User: The target is a DUF2635 domain-containing protein from Sphingomonas.

Target sequence: MSDRRFIKPAPGLSVHDPETGRPLVPQGRGVAWNSWWQRRWNDRDVIATTEAEIAAAEKAAEKAAAKAATKPAEGSTEQ

Starting nanobody, numbered sequentially along the chain: QVQLVESGGGLVQAGGSLRLSCAASGRLGDDYLMGWFRQAQGKEREFVATILLDSGSTYYTNSVKGRFTISRDDATNTVYLQMNSLKPEDTAIYYCAALDWSSSTTRRPNDPNYYWGQGTQVTVSS

The predicted pose of the binder on its target:
Amino acid sequence: MSDRRFIKPAPGLSVHDPETGRPLVPQGRGVAWNSWWQRRWNDRDVIATTEAEIAAAEKAAEKAAAKAATKPAEGSTEQ
Amino acid sequence: QVQLVESGGGLVQAGGSLRLSCAASGRLGDDYLMGWFRQAQGKEREFVATILLDSGSTYYTNSVKGRFTISRDDATNTVYLQMNSLKPEDTAIYYCAALDWSSSTTRRPNDPNYYWGQGTQVTVSS
């Protein structure tokens, strides 16, 4: 029986994803649980999420990207 | 400090095979992984393959699946990349990489550092 869990980086952290050679995506993904992810969990580098929360975050990001693409100027200045 | 030494690169005809080796020496902790990246001229370094050294699990970028195999020899602390059915598009400098999560390891907002070898050239002619 496969042990699949949904995780994301803990707030403010970056966690390497060995499947992609890049950081684990901020919204998280489902992973096949193994000793590498168990160590990231024990170190509090990752936290639990759900498939539904991932899907919602991806939909929100898609909507934000579509809005940005229709008007390039978010050029708001930060003081 | 970790030193990584690649070997096995060279010139080969399309359809041929090469086997790259990466010997790791120096201080590696107990929470690390090794892998291969490559950089073609004028391009960014790209991921090729990873091996998780405790479980032996492997991952590959899509363009090499079915042609490349990453493996490990525990006795010599050496990681290999067997490259079969080589294509001219595989021409690049191949870098061995190690990620030592156990030593870095303050919780960080940025991607962790890899240790890198010097690279070995692979050239695939048609």

Expert: All the structures and outcomes here are model predictions, with no experimental test behind them.

User: What does S102R do in the binder's CDR3?

Expert: It comes out ahead in the prediction and is carried forward. Neither Ser102 nor Arg102 holds a steady contact with the target, so the benefit may be indirect. The pose shifts, and binder Thr105 now lies against target Leu13 and Asp45, hydrogen-bonding to the latter. Binder Asp31 loses its Arg40 salt bridge and its packing against Arg39, while binder Arg107 leaves Leu13.

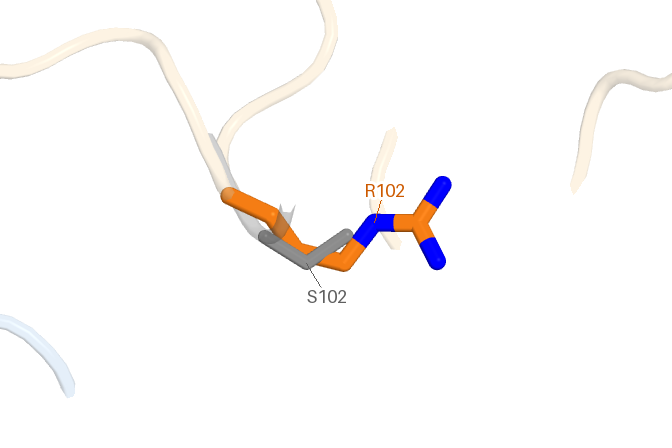
S102R, with the old side chain gray and the new one orange; target residues would be blue, but none is near enough to draw. Here and below, any dashes link polar atoms that lie close in one sampled model; some don't hold up in repeat predictions, and the text doesn't count them.

User: And R108P, further along that loop?

Expert: The ranking is essentially unchanged, so Arg108 stays. It touches target Gly12 and Ser14 and hydrogen-bonds to the backbones of Gly12 and Leu13. Proline keeps only the Ser14 contact, but binder Arg107 returns to Leu13, which may compensate.

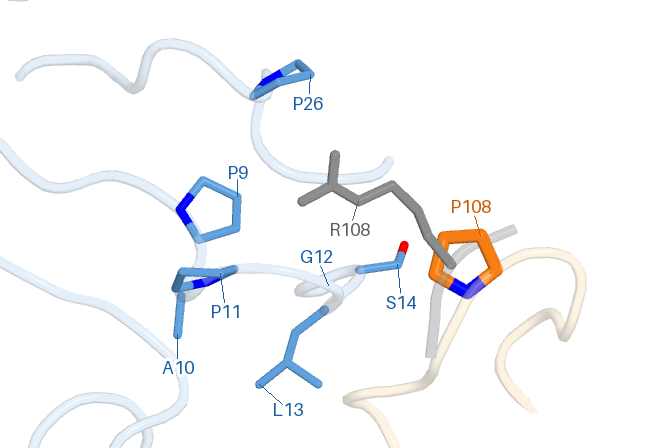
R108P beside target Gly12, Leu13 and Ser14.

User: How does T105Y fare in CDR3?

Expert: It is a large predicted loss. Thr105 fits against target Leu13 and hydrogen-bonds to Asp45, whereas the mutant cannot be placed reliably. Tyrosine also has a hydroxyl, but its ring is probably too bulky here.

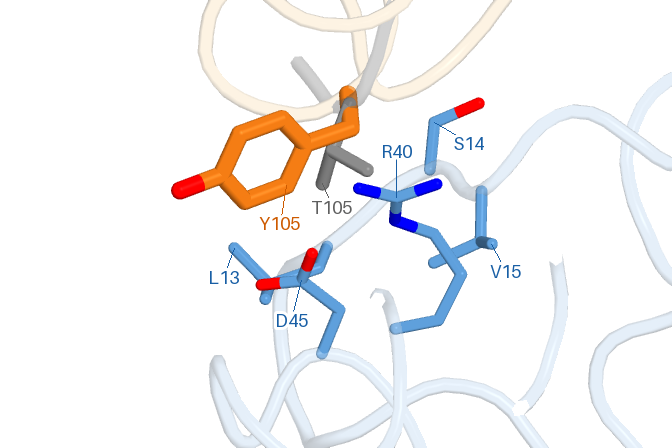
T105Y with target Leu13, Arg40 and Asp45.

User: What about L99F, near the start of CDR3?

Expert: This mutant ranks far lower. Leu99 rests against target His16, and with phenylalanine the model settles on no dependable arrangement. Both are hydrophobic, so the larger, rigid ring may be a poor fit.

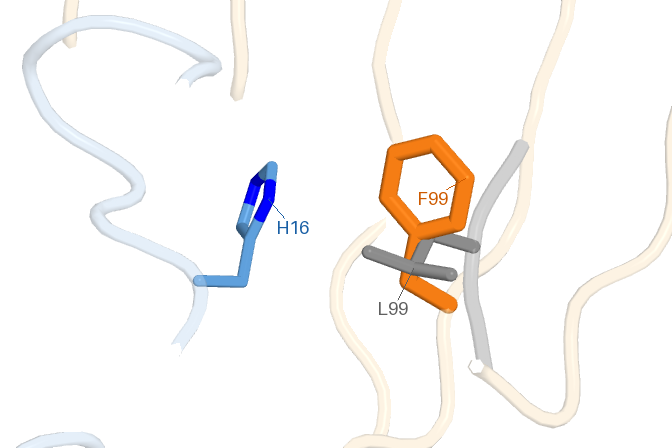
L99F next to target His16.

User: What happens with D54Y in CDR2?

Expert: It is predicted to bind more weakly than the best design so far. Asp54 hydrogen-bonds to Ser35 and forms a salt bridge with Arg39, both in a target helix. Tyrosine touches both but makes neither bond. Binder Arg108 gains contact with Leu13, but the Asp31 salt bridge to Arg39 and the Thr50 hydrogen bond to Pro18 disappear. Packing seems a poor substitute for negative charge here.

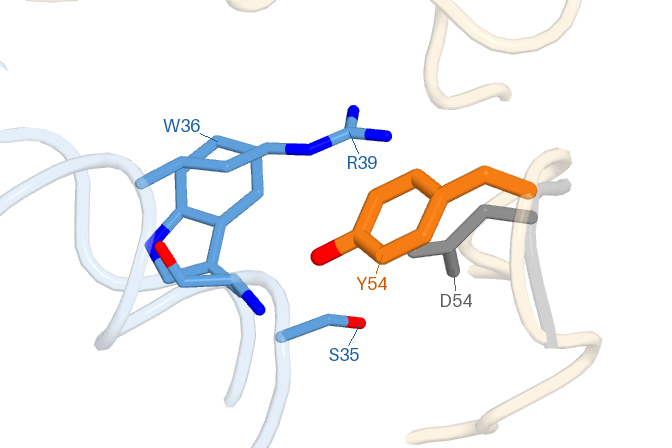
D54Y with target Ser35, Trp36 and Arg39.

User: And D30A in CDR1?

Expert: The prediction hardly moves, and the mutation is not kept. Asp30 only grazes target Arg39, so its charge probably contributes little. Ala30 hydrogen-bonds to that arginine through its backbone, with no evident benefit.

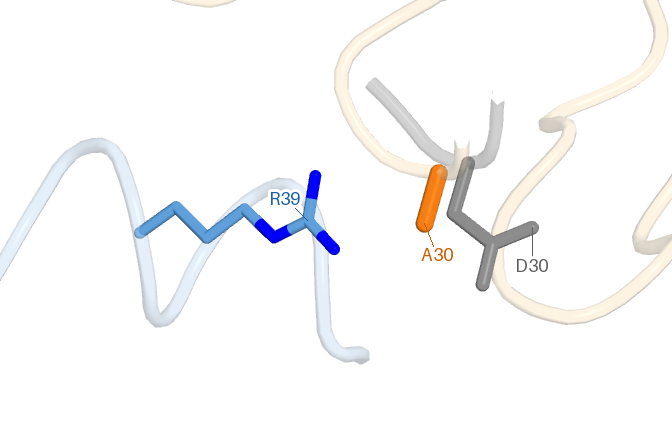
D30A near target Arg39.

User: What does T50E do in CDR2?

Expert: It falls far behind in the prediction. Thr50 sits against target Pro18 and hydrogen-bonds to its backbone, while the mutant has no trustworthy placement. Glutamate may be too long, and its charge could be repelled by nearby target Asp17 and Glu19.

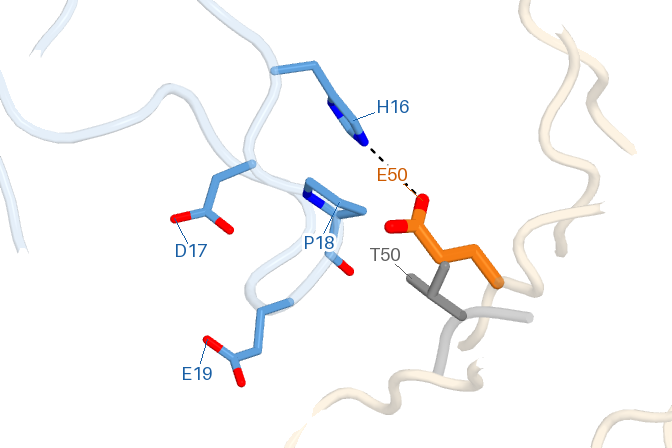
T50E with target His16, Asp17, Pro18 and Glu19.

User: Back at binder position 105, how about T105Q?

Expert: It ranks lower. Glutamine could in principle hydrogen-bond to target Asp45 as threonine does, but the predicted complex becomes uncertain. Taken with the tyrosine result, this suggests that the space by Leu13 and Asp45 suits a short side chain.

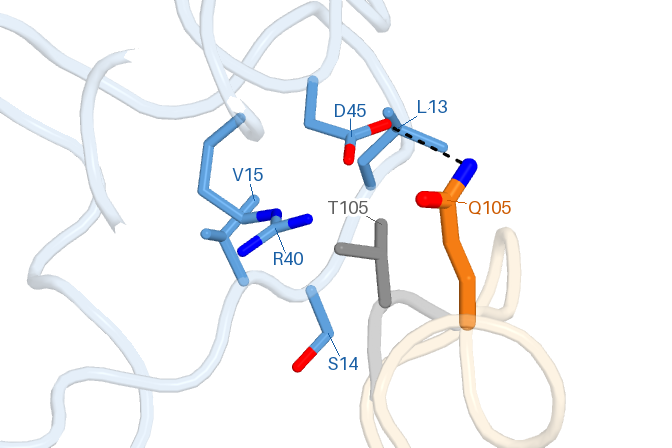
T105Q among target Leu13, Ser14 and Asp45.

User: What about Y114E, late in CDR3?

Expert: The result is a heavy predicted loss. Tyr114 both lies against target His16 and hydrogen-bonds to it, and with glutamate the binder's position is in doubt. A carboxylate can pair with histidine, but it lacks the ring's broad surface.

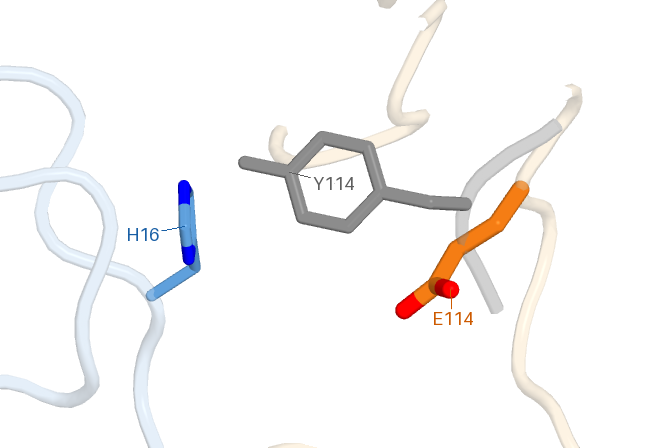
Y114E beside target His16, with the mutant laid onto the earlier design's pose.

User: And Y114N?

Expert: This also ranks far below the best design so far, again without a reliable placement. Asparagine is neutral and can hydrogen-bond, so glutamate's charge is unlikely to be the whole problem. Both mutations remove the ring from target His16.

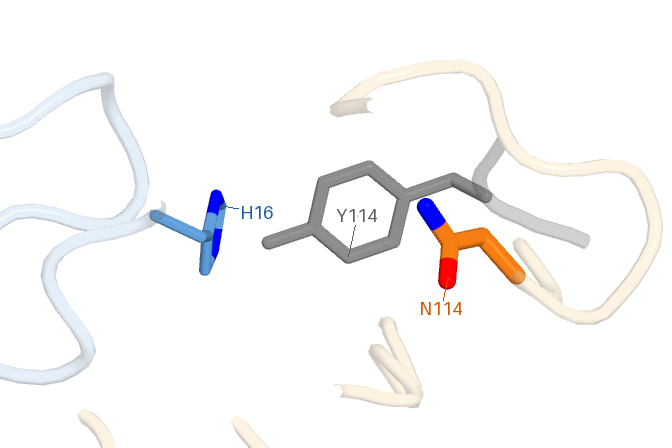
Y114N next to target His16.

User: How does D30L do in CDR1?

Expert: It comes out about level, so Asp30 remains. The faint contact with target Arg39 goes, and leucine finds no steady partner. Binder Arg108 picks up Leu13 without changing the outcome.

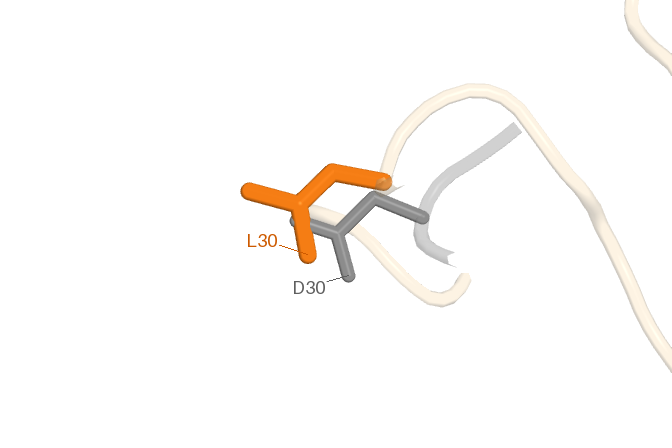
D30L, with no target residue close enough to draw.

User: What about L33F in the same loop?

Expert: It is predicted to bind more weakly, and its placement is unclear. Leu33 only brushes target His16 and Pro18 in the best design so far, but there may be too little room for an aromatic ring.

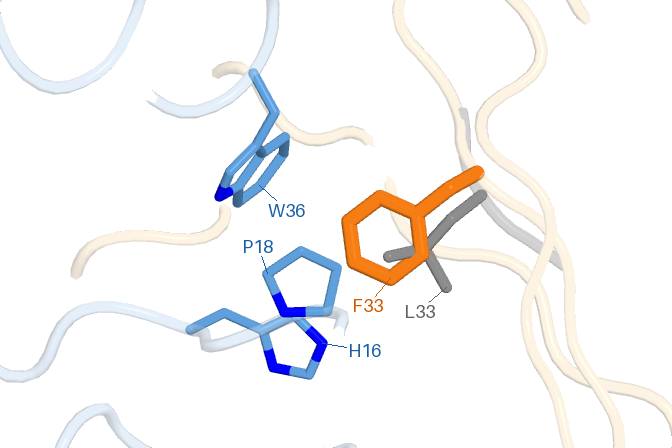
L33F with target His16, Pro18 and Trp36.

User: And L33N?

Expert: It too comes out behind in the prediction, with no dependable arrangement. Asparagine is close to leucine in size but polar, which may not suit the surface around target Pro18 and Trp36. Despite its light contacts, leucine seems to offer a useful combination of shape and hydrophobicity.

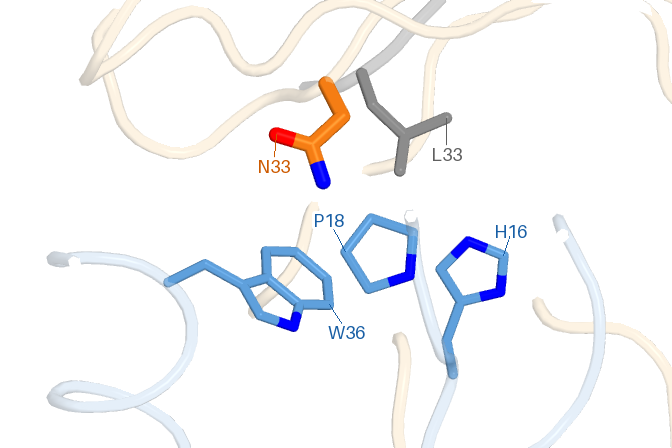
L33N near target His16, Pro18 and Trp36.

User: What does W101S do in CDR3?

Expert: It gives a predicted gain and joins S102R in the best design so far. Trp101 leans on target Trp36 and Arg40. Serine keeps the Trp36 contact, and its backbone hydrogen-bonds to Arg40. The smaller side chain may let the loop approach this helix more comfortably.

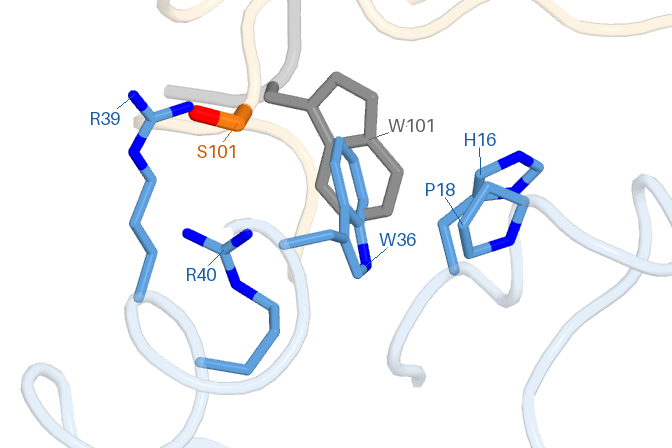
W101S with target Trp36, Arg39 and Arg40.

User: How about S104A, a little further along?

Expert: It ranks lower than the best design so far. Like Ser104, alanine touches target Trp36, and it adds a backbone-to-backbone hydrogen bond with His16. However, binder Asp31 loses its salt bridge to Arg39. That may outweigh the new bond, though the contacts do not show why removing the hydroxyl has this effect.

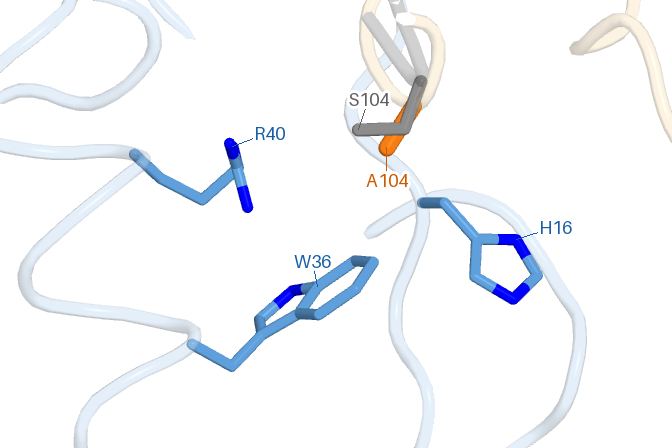
S104A among target His16, Trp36 and Arg40.

User: What happens with Y114F?

Expert: It is predicted to bind more tightly, and it is kept. Phenylalanine gives up tyrosine's hydrogen bond to target His16 but still rests against it. Together with the glutamate and asparagine mutants, this suggests that the ring is what matters. The contacts do not explain why dropping the hydroxyl helps.

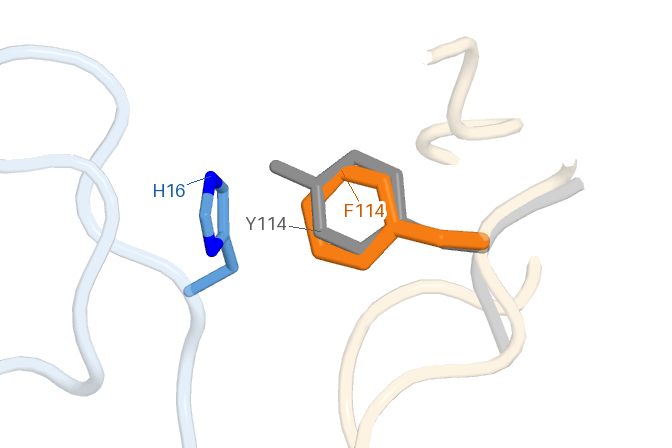
Y114F beside target His16.

User: And N110Q in CDR3?

Expert: There is no real change in rank, so Asn110 stays. Either amide just skims target Ser14. Binder Arg108 loses its contact with Leu13, at no apparent cost.

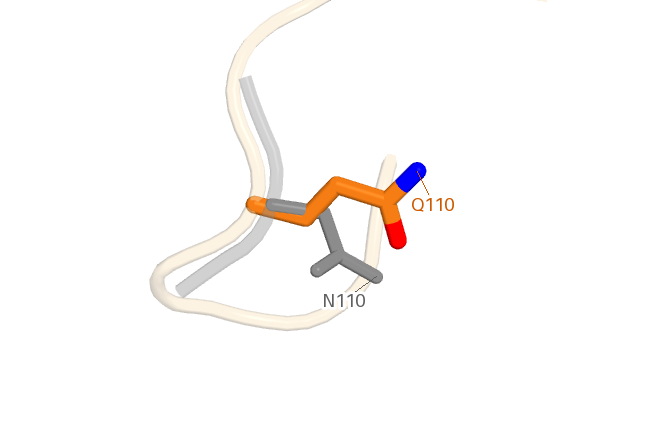
N110Q, with no target residue near enough to show.

User: What about D30N in CDR1?

Expert: It roughly ties with the best design so far and is not adopted. Aspartate's glancing contact with target Arg39 gives way to a hydrogen bond from the binder's backbone, as with alanine. This position appears indifferent to every side chain tried.

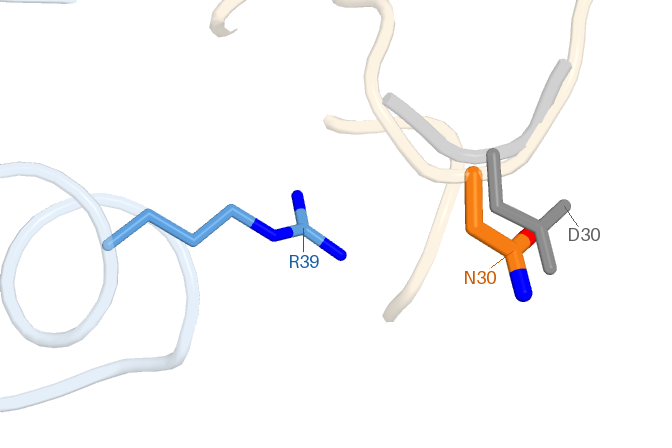
D30N near target Arg39.

User: Which design is best overall?

Expert: The one carrying W101S, S102R and Y114F. It ranks far above the starting nanobody, and its interface is predicted with confidence.

Its sequence is: QVQLVESGGGLVQAGGSLRLSCAASGRLGDDYLMGWFRQAQGKEREFVATILLDSGSTYYTNSVKGRFTISRDDATNTVYLQMNSLKPEDTAIYYCAALDSRSSTTRRPNDPNFYWGQGTQVTVSS

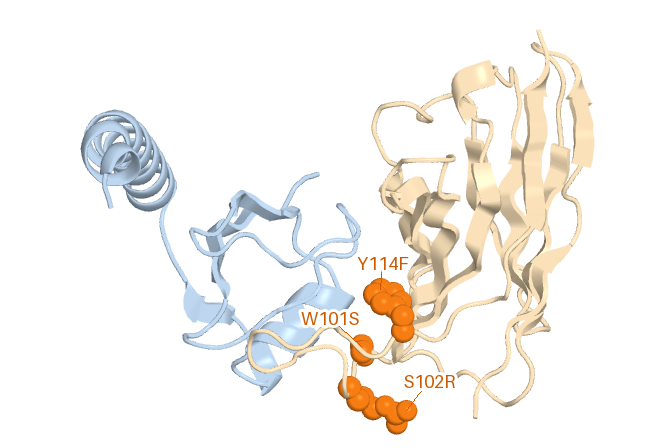
The final complex, with the target pale blue, the binder pale orange and the side chains that differ from the start as orange spheres.

User: What does this target want from a binder?

Expert: Around target His16 and Pro18, the predictions favor well-fitted, mostly hydrophobic side chains. His16 is met by binder Leu99 and an aromatic ring at 114, preferably phenylalanine. Pro18 is met by binder Leu33 and by Thr50, which hydrogen-bonds to its backbone. Binder Phe37, Phe47, Leu52 and Tyr59 also cover the stretch from Pro18 to Gly21, though their importance is untested by mutation.

Along the target helix, the predictions favor acidic partners for Arg39, namely binder Asp54 and probably Asp31, and serines at 101 and 104 against Trp36. Binder Thr105 supplies a short polar side chain between target Leu13 and Asp45. Arginine is preferred to serine at 102, apparently for indirect reasons, while positions 30, 108 and 110 tolerate the substitutions tried.

The changes to avoid are larger side chains at binder positions 33, 99 and 105, a polar one at 33, glutamate at 50, alanine at 104, and the loss of either the charge at 54 or the ring at 114. In these predictions, an extra hydrogen bond or a bigger side chain does not by itself make a better design.